Client: This site on TBL1XR1, an F-box-like/WD repeat protein, mixes aromatic rings with charged side chains. How does a nanobody cover the rings without stranding the charges?

The target is: MCIHNEVNAIKWDPTGSLLASCSDDMTLKIWSMKQDTCVHDLQAHSKEIYTIKWSPTGPGTNNPNANLMLASASFDSTVRLWDVERGVCIHTLTRHQEPVYSVAFSPDGRHLASGSFDKCVHIWNTQTGVLVHSYRGTGGIFEVCWNATGDKVGASASDGSVCVLDLRK

The starting nanobody is: QVQLVESGGGLVQSGDSLRLSCTASGRLSRGSLMGWYRQAPGKRRELVADIISEEYPHYADSVKGRFTISRDNTKDTVYLQMNSLKPEDTAVYYCNAHDIRLRKAYWGKGTQVTVSS

Predicted structure:
Amino acid sequence: MCIHNEVNAIKWDPTGSLLASCSDDMTLKIWSMKQDTCVHDLQAHSKEIYTIKWSPTGPGTNNPNANLMLASASFDSTVRLWDVERGVCIHTLTRHQEPVYSVAFSPDGRHLASGSFDKCVHIWNTQTGVLVHSYRGTGGIFEVCWNATGDKVGASASDGSVCVLDLRK
Amino acid sequence: QVQLVESGGGLVQSGDSLRLSCTASGRLSRGSLMGWYRQAPGKRRELVADIISEEYPHYADSVKGRFTISRDNTKDTVYLQMNSLKPEDTAVYYCNAHDIRLRKAYWGKGTQVTVSS
């Protein structure tokens, strides 16, 4: 009943049947619309969770044979990937040196881009948790996004710069 | 709307110190970036230092080891301690804040720092 800490983000899964929330209390909660209840309450990070994103995978998506995941980005400088059905952390991604502001899944869900104030964009394999590509910009990275085909990542930075990373090259 | 108010500028001699402060007069979201830029006559505005939280300072190469940025999140105030000032540090110093959640950037009106030989 009592929600004392501020909720930092709320996101629907691709089908609208689950809702994820994160807050300043460092927890990640997953709510089921079918069960009208909180199905997972996770002590997810050691500092505030700044943003969360659902993978575009699972039944009812364009990638129905891949499992549904959730990514969480935190001021503890980590990104975590979660198996939503089991409510467990699959990978803790620890290359960033400063708060992580943004994460984005590729359209097929096979990669995750992360952007941090450490000026880096990292690209991760979501199945293995292995770092695939890195880019170092000139300012802290506020936002990352994928193009529709999944071969480019855009990033915006604190110094007003914008860059596009072409992952096929 | 957030307003940023700088103070602490002035005229000093080479080798002196100054401390700038900047207070946000409105609420910034958690995780906002605060910092200082400077602009000398005829030059582009350049980043001097910025900080997230109270833990992650960044500095331009030209000021590393001389300037220290700090932040008091309970007061929404950022400080710039400027030691060993040089004439090249003469500029208008602008406070800057990014409220990343609201996707808004704010600028102060600036405070003059003049370092005489």
């Amino acid at each position: 009943m009592c929600i004392h800490n501020e909720v930092n983000a709320i996101k629907w899964d691709p089908t609208g049947s689950l809702l994820a929330s994160c807050s300043d209390d460092m927890t990640l909660k997953i709510w089921s619309m079918k069960q009208d209840t909180c199905v997972h309450d996770l002590q997810a990070h050691s500092k505030e969770i700044y943003t969360i994103k659902w993978s575009p995978t699972g039944p009812g998506t364009n990638n129905p044979n891949a499992n549904l995941m959730l990514a969480s980005a935190s001021f503890d400088s980590t990104v975590r990937l979660w198996d939503v059905e089991r409510g467990v952390c699959i990978h803790t991604l620890t290359r960033h040196q400063e708060p992580v502001y943004s994460v984005a899944f590729s359209p097929d869900g096979r990669h995750l881009a992360s952007g941090s104030f450490d000026k880096c964009v990292h690209i991760w394999n979501t199945q293995t948790g292995v770092l695939v590509h890195s880019y170092r910009g000139t300012g802290g990275i506020f936002e990352v996004c994928w193009n529709a085909t999944g071969d480019k990542v855009g990033a915006s930075a604190s110094d007003g710069s914008v860059c596009v990373l072409d992952l096929r090259k | 709307q957030v307003q940023l108010v700088e103070s602490g500028g002035g005229l000093v001699q080479s080798g002196d110190s100054l401390r700038l402060s900047c207070t946000a007069s409105g609420r910034l979201s958690r995780g906002s970036l605060m910092g200082w830029y400077r602009q000398a006559p005829g030059k582009r505005r350049e980043l001097v230092a910025d900080i997230i939280s109270e833990e992650y300072p960044h500095y331009a190469d030209s000021v590393k080891g001389r300037f220290t940025i700090s932040r008091d999140n309970t007061k929404d105030t950022v400080y710039l301690q400027m030691n060993s000032l040089k004439p090249e540090d003469t500029a208008v110093y602008y406070c800057n804040a990014h409220d990343i959640r609201l996707r808004k950037a704010y600028w102060g009106k600036g405070t003059q720092v003049t370092v005489s030989s």

Consultant: Burying rings is generally favorable, while burying a charge calls for a partner. All structures and binding changes here are computed, not measured. Numbering runs sequentially along each chain, without an antibody scheme. Each variant alters the binder and is compared with the incumbent, the best design so far.

Client: Would H98W, I100P and A105R in CDR3 hurt the binder's grip?

Consultant: No, they are predicted to improve it, and this becomes the incumbent. Binder His98 meets only target Phe142, whereas the larger tryptophan also reaches Tyr101. Proline trades isoleucine's contact with target Phe142 for Phe75, keeping Tyr50 and Tyr101. The new arginine lies against target Phe142, where alanine had no steady contact. Fuller coverage of the rings may explain the shared gain.

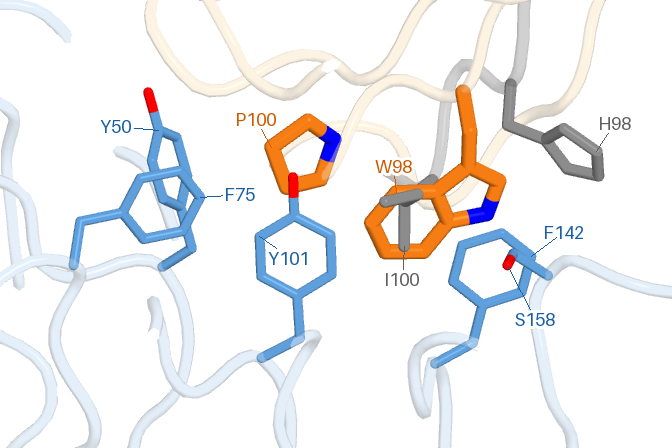
I100P and H98W near target Tyr50, Phe75, Tyr101 and Phe142, with old side chains gray, new ones orange and target residues blue. These views use one predicted model apiece and draw its polar contacts as dashes; some don't hold up in repeat predictions, and the text doesn't count them.

Client: Is the binder improved by R27L and G31I in CDR1?

Consultant: It appears not; predicted binding worsens. Neither residue at binder position 27 steadily touches the target. Binder Gly31 makes backbone hydrogen bonds to target Tyr50 and Tyr101. Isoleucine adds contact with target Tyr50 and Phe75 but loses the Tyr50 bond, and binder Ser29 leaves that ring, perhaps because the loop shifts.

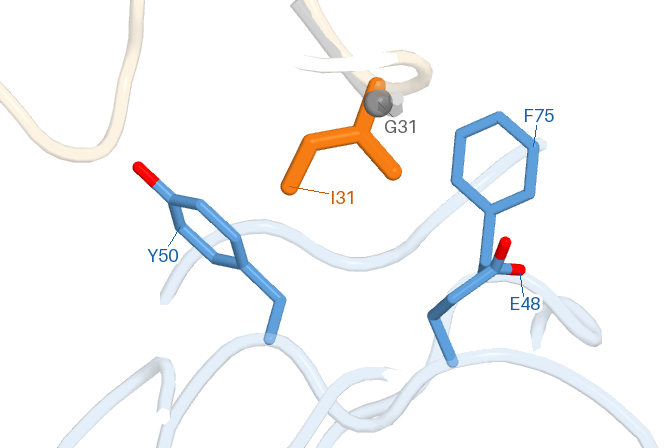
G31I beside target Glu48, Tyr50 and Phe75.

Client: Would R30A and P100A strengthen the grip?

Consultant: No, they weaken it in the prediction. Binder Arg30 gives up its salt bridge to target Glu48. Alanine at binder position 100 gains a backbone hydrogen bond to target Tyr50, but covers only Tyr101 of proline's rings. Either loss could matter.

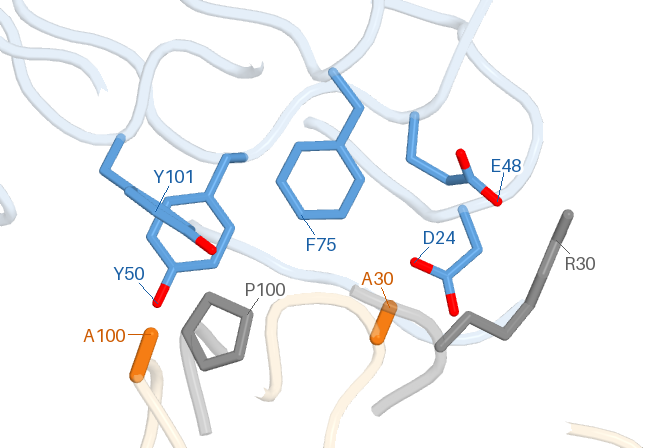
P100A and R30A with target Glu48, Tyr50, Phe75 and Tyr101.

Client: Would G31I with E55Y, in CDR2, hurt binding?

Consultant: Yes, predicted binding falls sharply, and no reliable pose emerges. Tyrosine cannot reproduce binder Glu55's salt bridge to target Lys47. The earlier G31I variant keeps a pose, which casts suspicion on E55Y or the pairing.

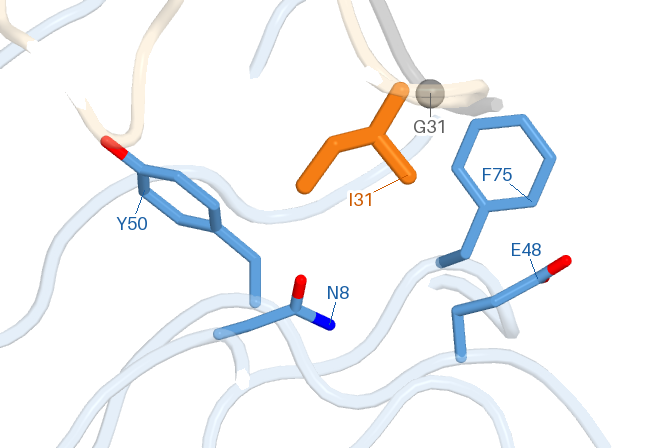
G31I near target Asn8, Glu48, Tyr50 and Phe75.

Client: Do Y56L and P100S improve the binder?

Consultant: It appears not; the prediction is far worse, with no trustworthy placement. In the incumbent, binder Tyr56 rests against target Glu98 and Pro99, and binder Pro100 sits among the target's rings. Leucine lacks tyrosine's flat face and serine is small and polar, so both patches may suffer.

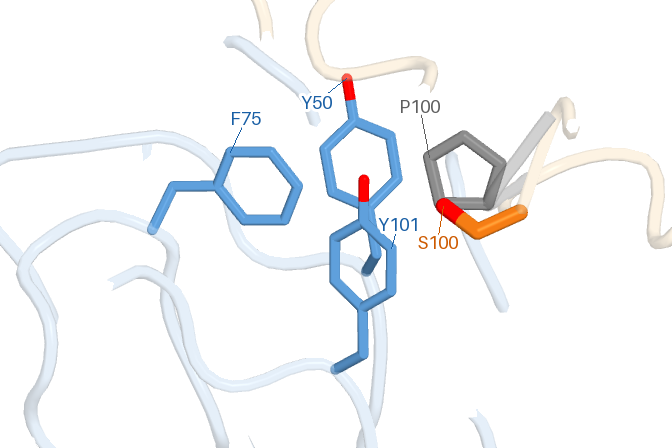
P100S near target Tyr50, Phe75 and Tyr101, with the variant laid onto the earlier design's pose.

Client: Would R30I and W98F strengthen the grip?

Consultant: No, predicted binding stays roughly where it was, so the incumbent stands. Isoleucine replaces the salt bridge to target Glu48 with contact against Glu48, Tyr50 and Phe75. Phenylalanine keeps target Phe142 but loses Tyr101. Gains and losses may cancel, and that salt bridge seems replaceable.

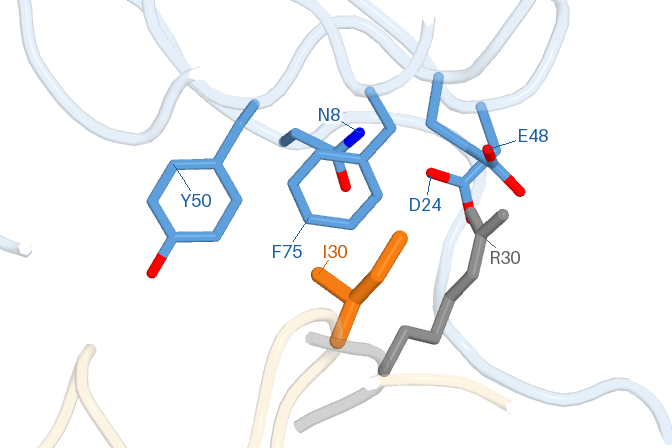
R30I near target Glu48, Tyr50 and Phe75, with the old binder laid onto the new pose.

Client: Would G31R and L33V in CDR1 hurt the grip?

Consultant: No, the prediction improves, making this the incumbent. Arginine loses glycine's backbone bond to target Tyr50, but lies along Tyr50 and Phe75 and pairs with Glu48, despite the like charge of Lys47 nearby. Valine keeps leucine's contacts with target Phe117 and Phe142 and adds Tyr101. Binder Asp50, Ile52 and Tyr56 also gain ring contacts, suggesting a closer fit, although binder Glu55 loses its salt bridge.

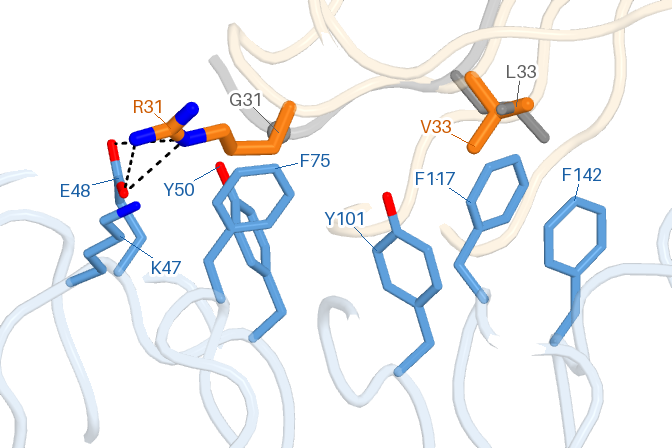
G31R and L33V with target Lys47, Glu48, Tyr50, Phe75, Tyr101, Phe117 and Phe142.

Client: Is the binder improved by R31M, E55Y, Y56H and R101Q?

Consultant: It appears not; predicted binding is much worse, and the pose is uncertain. Neutral replacements cannot make binder Arg31's salt bridge to target Glu48, or binder Arg101's to target Glu6 and Asp24. Histidine also offers a smaller ring than binder Tyr56, while binder Glu55 only grazes the target beforehand. No single change can be blamed.

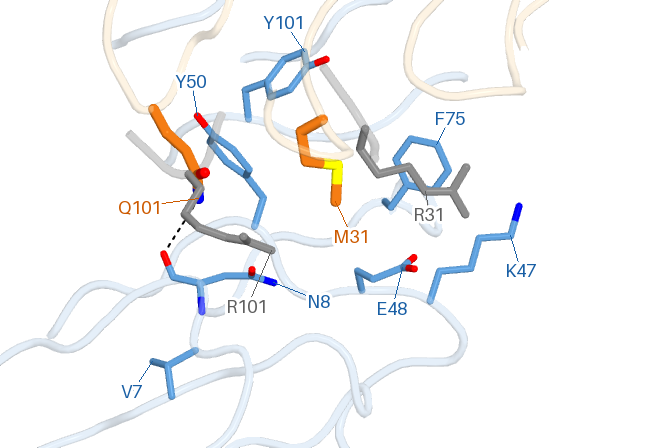
R31M and R101Q near target Asn8, Lys47, Glu48 and Tyr50.

Client: Would I52V in CDR2 and R101K in CDR3 strengthen the grip?

Consultant: No, computed binding holds about level, and neither is kept here. Valine loses target Tyr101 but retains Phe75, Pro99 and Phe117. Lysine loses target Asp24 but keeps the Glu6 salt bridge and the Asn8 hydrogen bond. Preserving each side chain's character seems sufficient.

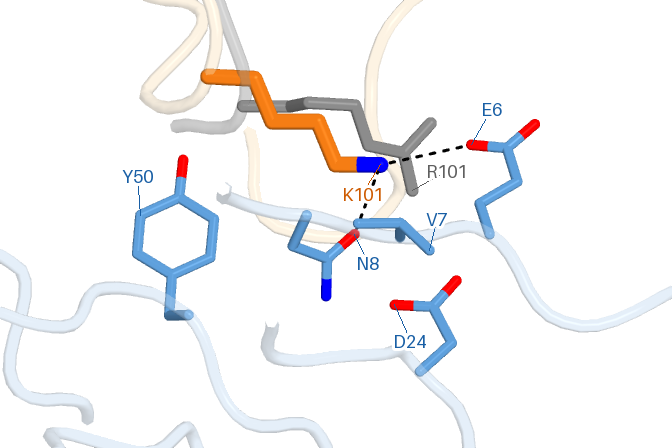
R101K with target Glu6, Asn8, Asp24 and Tyr50.

Client: Would D50G in CDR2 and R101Y hurt binding?

Consultant: Yes, the predicted loss is large, with no dependable pose. Binder Asp50 touches target Phe117 and hydrogen-bonds to Ser158, and glycine has no side chain for either job. Tyrosine removes the positive charge facing target Glu6 and Asp24. Both are plausible causes.

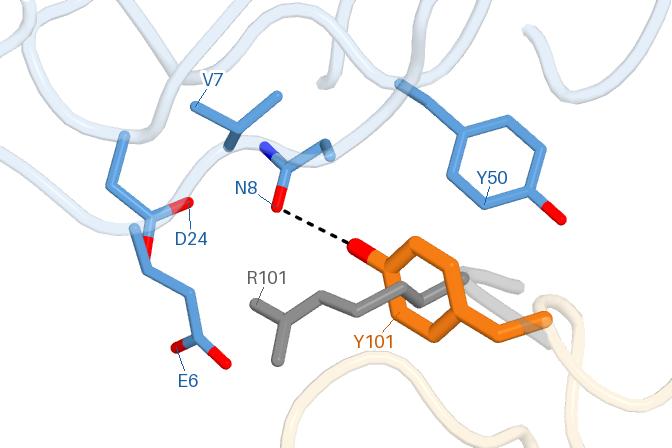
R101Y near target Glu6, Asn8, Asp24 and Tyr50.

Client: Do R31G, I52V, R101K and L102T improve the binder?

Consultant: It appears so in the prediction, and this becomes the incumbent. Glycine surrenders arginine's salt bridge and ring contacts, but restores the backbone bond to target Tyr50 and removes the charge near Lys47. Valine again loses target Tyr101, and lysine still pairs with Glu6. Binder position 102 has no steady contact before or after. Since I52V with R101K is about neutral, R31G or L102T may supply the gain, though neither is tested alone.

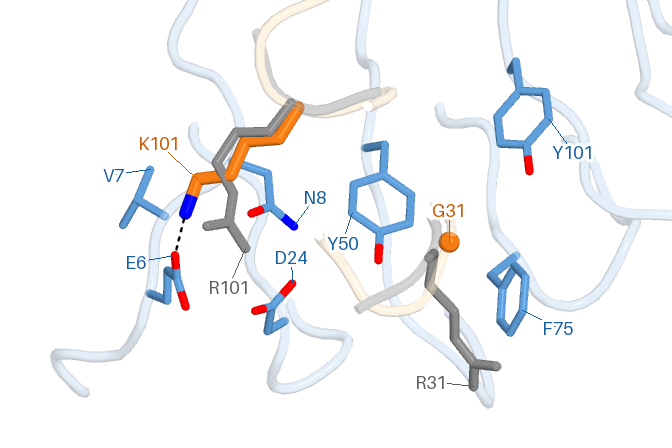
R31G and R101K with target Glu6, Asn8, Tyr50, Phe75 and Tyr101.

Client: Would S29K, V33I and W98F strengthen the grip?

Consultant: No, they are predicted to weaken it greatly. Lysine abandons serine's contact with target Tyr50. Isoleucine keeps only Phe117 of valine's target rings, and phenylalanine again loses Tyr101. The binder's framework residues Tyr37 and Leu47 also let go of target Ser158 and Asp159. W98F appears in an earlier neutral variant, so the other changes or the combination look more suspect.

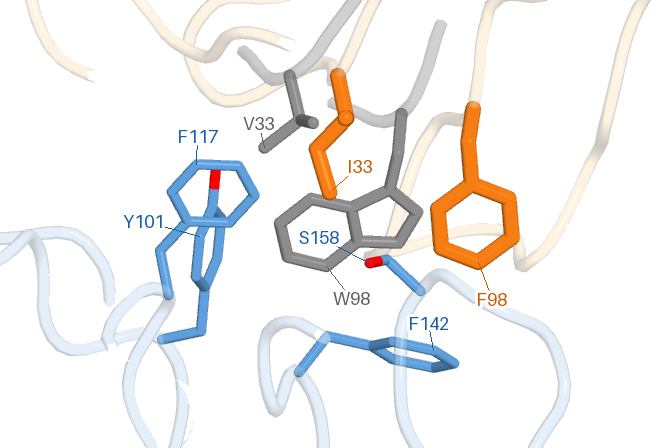
V33I and W98F with target Tyr101, Phe117, Phe142 and Ser158.

Client: Would G31Y, D50G, P100A and K101A hurt the grip?

Consultant: Yes, severely in the prediction, which finds no convincing pose. The changes put a bulky ring where binder Gly31 bonds through its backbone, and strip side chains that meet target Ser158, Tyr50 and Glu6. Their individual costs cannot be separated.

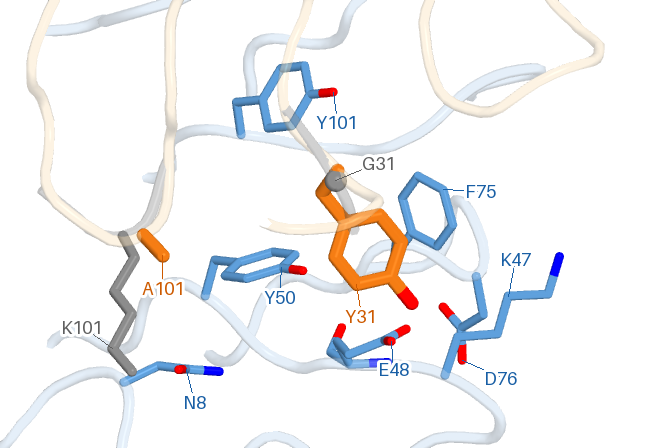
G31Y and K101A near target Asn8, Glu48, Tyr50 and Phe75, with the variant laid onto the earlier design's pose.

Client: Is the binder improved by G31H, P100V and R105A?

Consultant: It appears not; modelled binding worsens. Histidine hydrogen-bonds to target Glu48 and touches Tyr50 and Phe75, but loses glycine's backbone bond to Tyr50. Valine keeps proline's contacts and adds target Phe75. Alanine drops arginine's bond to the backbone of target Ser158. The added contacts apparently fail to repay the losses.

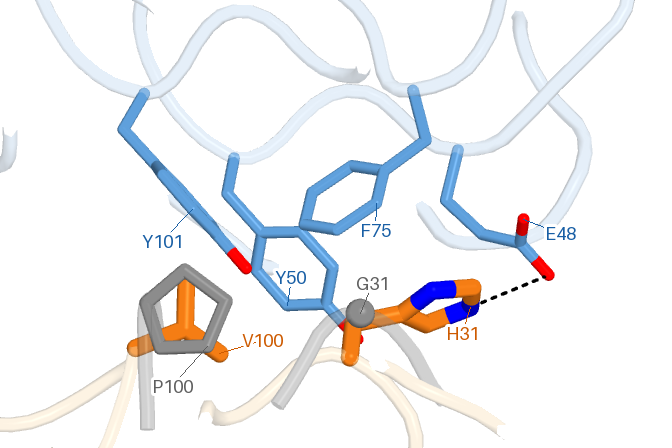
G31H and P100V with target Glu48, Tyr50, Phe75 and Tyr101.

Client: Would S29F, R30Q and V52P strengthen the grip?

Consultant: No, the expected grip is weaker. Phenylalanine meets target Tyr50 as serine does, but glutamine loses Glu48 with nothing in exchange. Proline keeps target Phe117 while leaving Phe75 and Pro99. Binder Gly31 also loses both backbone bonds, suggesting that CDR1 is displaced.

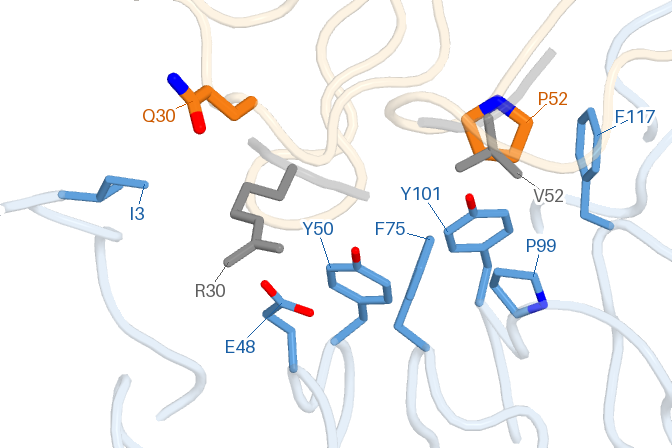
V52P and R30Q near target Glu48, Phe75, Pro99 and Phe117.

Client: Which design comes out best, and what does this target want?

Consultant: The incumbent, carrying L33V, I52V, H98W, I100P, R101K, L102T and A105R, is predicted to bind far better than the start, with a confidently modelled interface.

Its sequence is: QVQLVESGGGLVQSGDSLRLSCTASGRLSRGSVMGWYRQAPGKRRELVADIVSEEYPHYADSVKGRFTISRDNTKDTVYLQMNSLKPEDTAVYYCNAWDPKTRKRYWGKGTQVTVSS

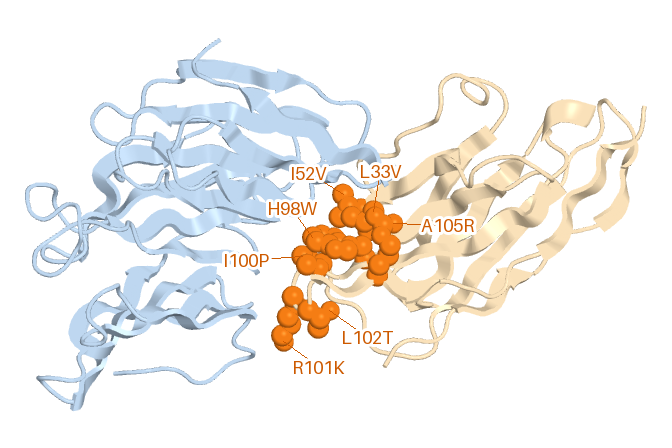
The whole final complex, with the target pale blue, the binder pale orange and side chains that differ from the start as orange spheres.

Consultant: The predictions favor covering target Tyr50, Phe75, Tyr101, Phe117 and Phe142 with compact nonpolar side chains, binder Val33, Val52 and Pro100, and the broad ring of Trp98. Binder Tyr56 extends that cover to target Glu98 and Pro99. Binder Gly31 supplies backbone bonds to both target tyrosines, though arginine is also workable there.

Around the rings, they favor positive charges: binder Arg30 for target Glu48, lysine or arginine at binder position 101 for target Glu6, and binder Arg103 for target Glu143. Binder Tyr37, Asp50 and Arg105 hydrogen-bond to target Ser158.

The evidence comes from combined changes, but the predictions argue against neutralizing binder position 101, stripping Asp50, replacing Tyr56, shrinking Pro100, or putting tyrosine at 55 or bulky neutral side chains at 31.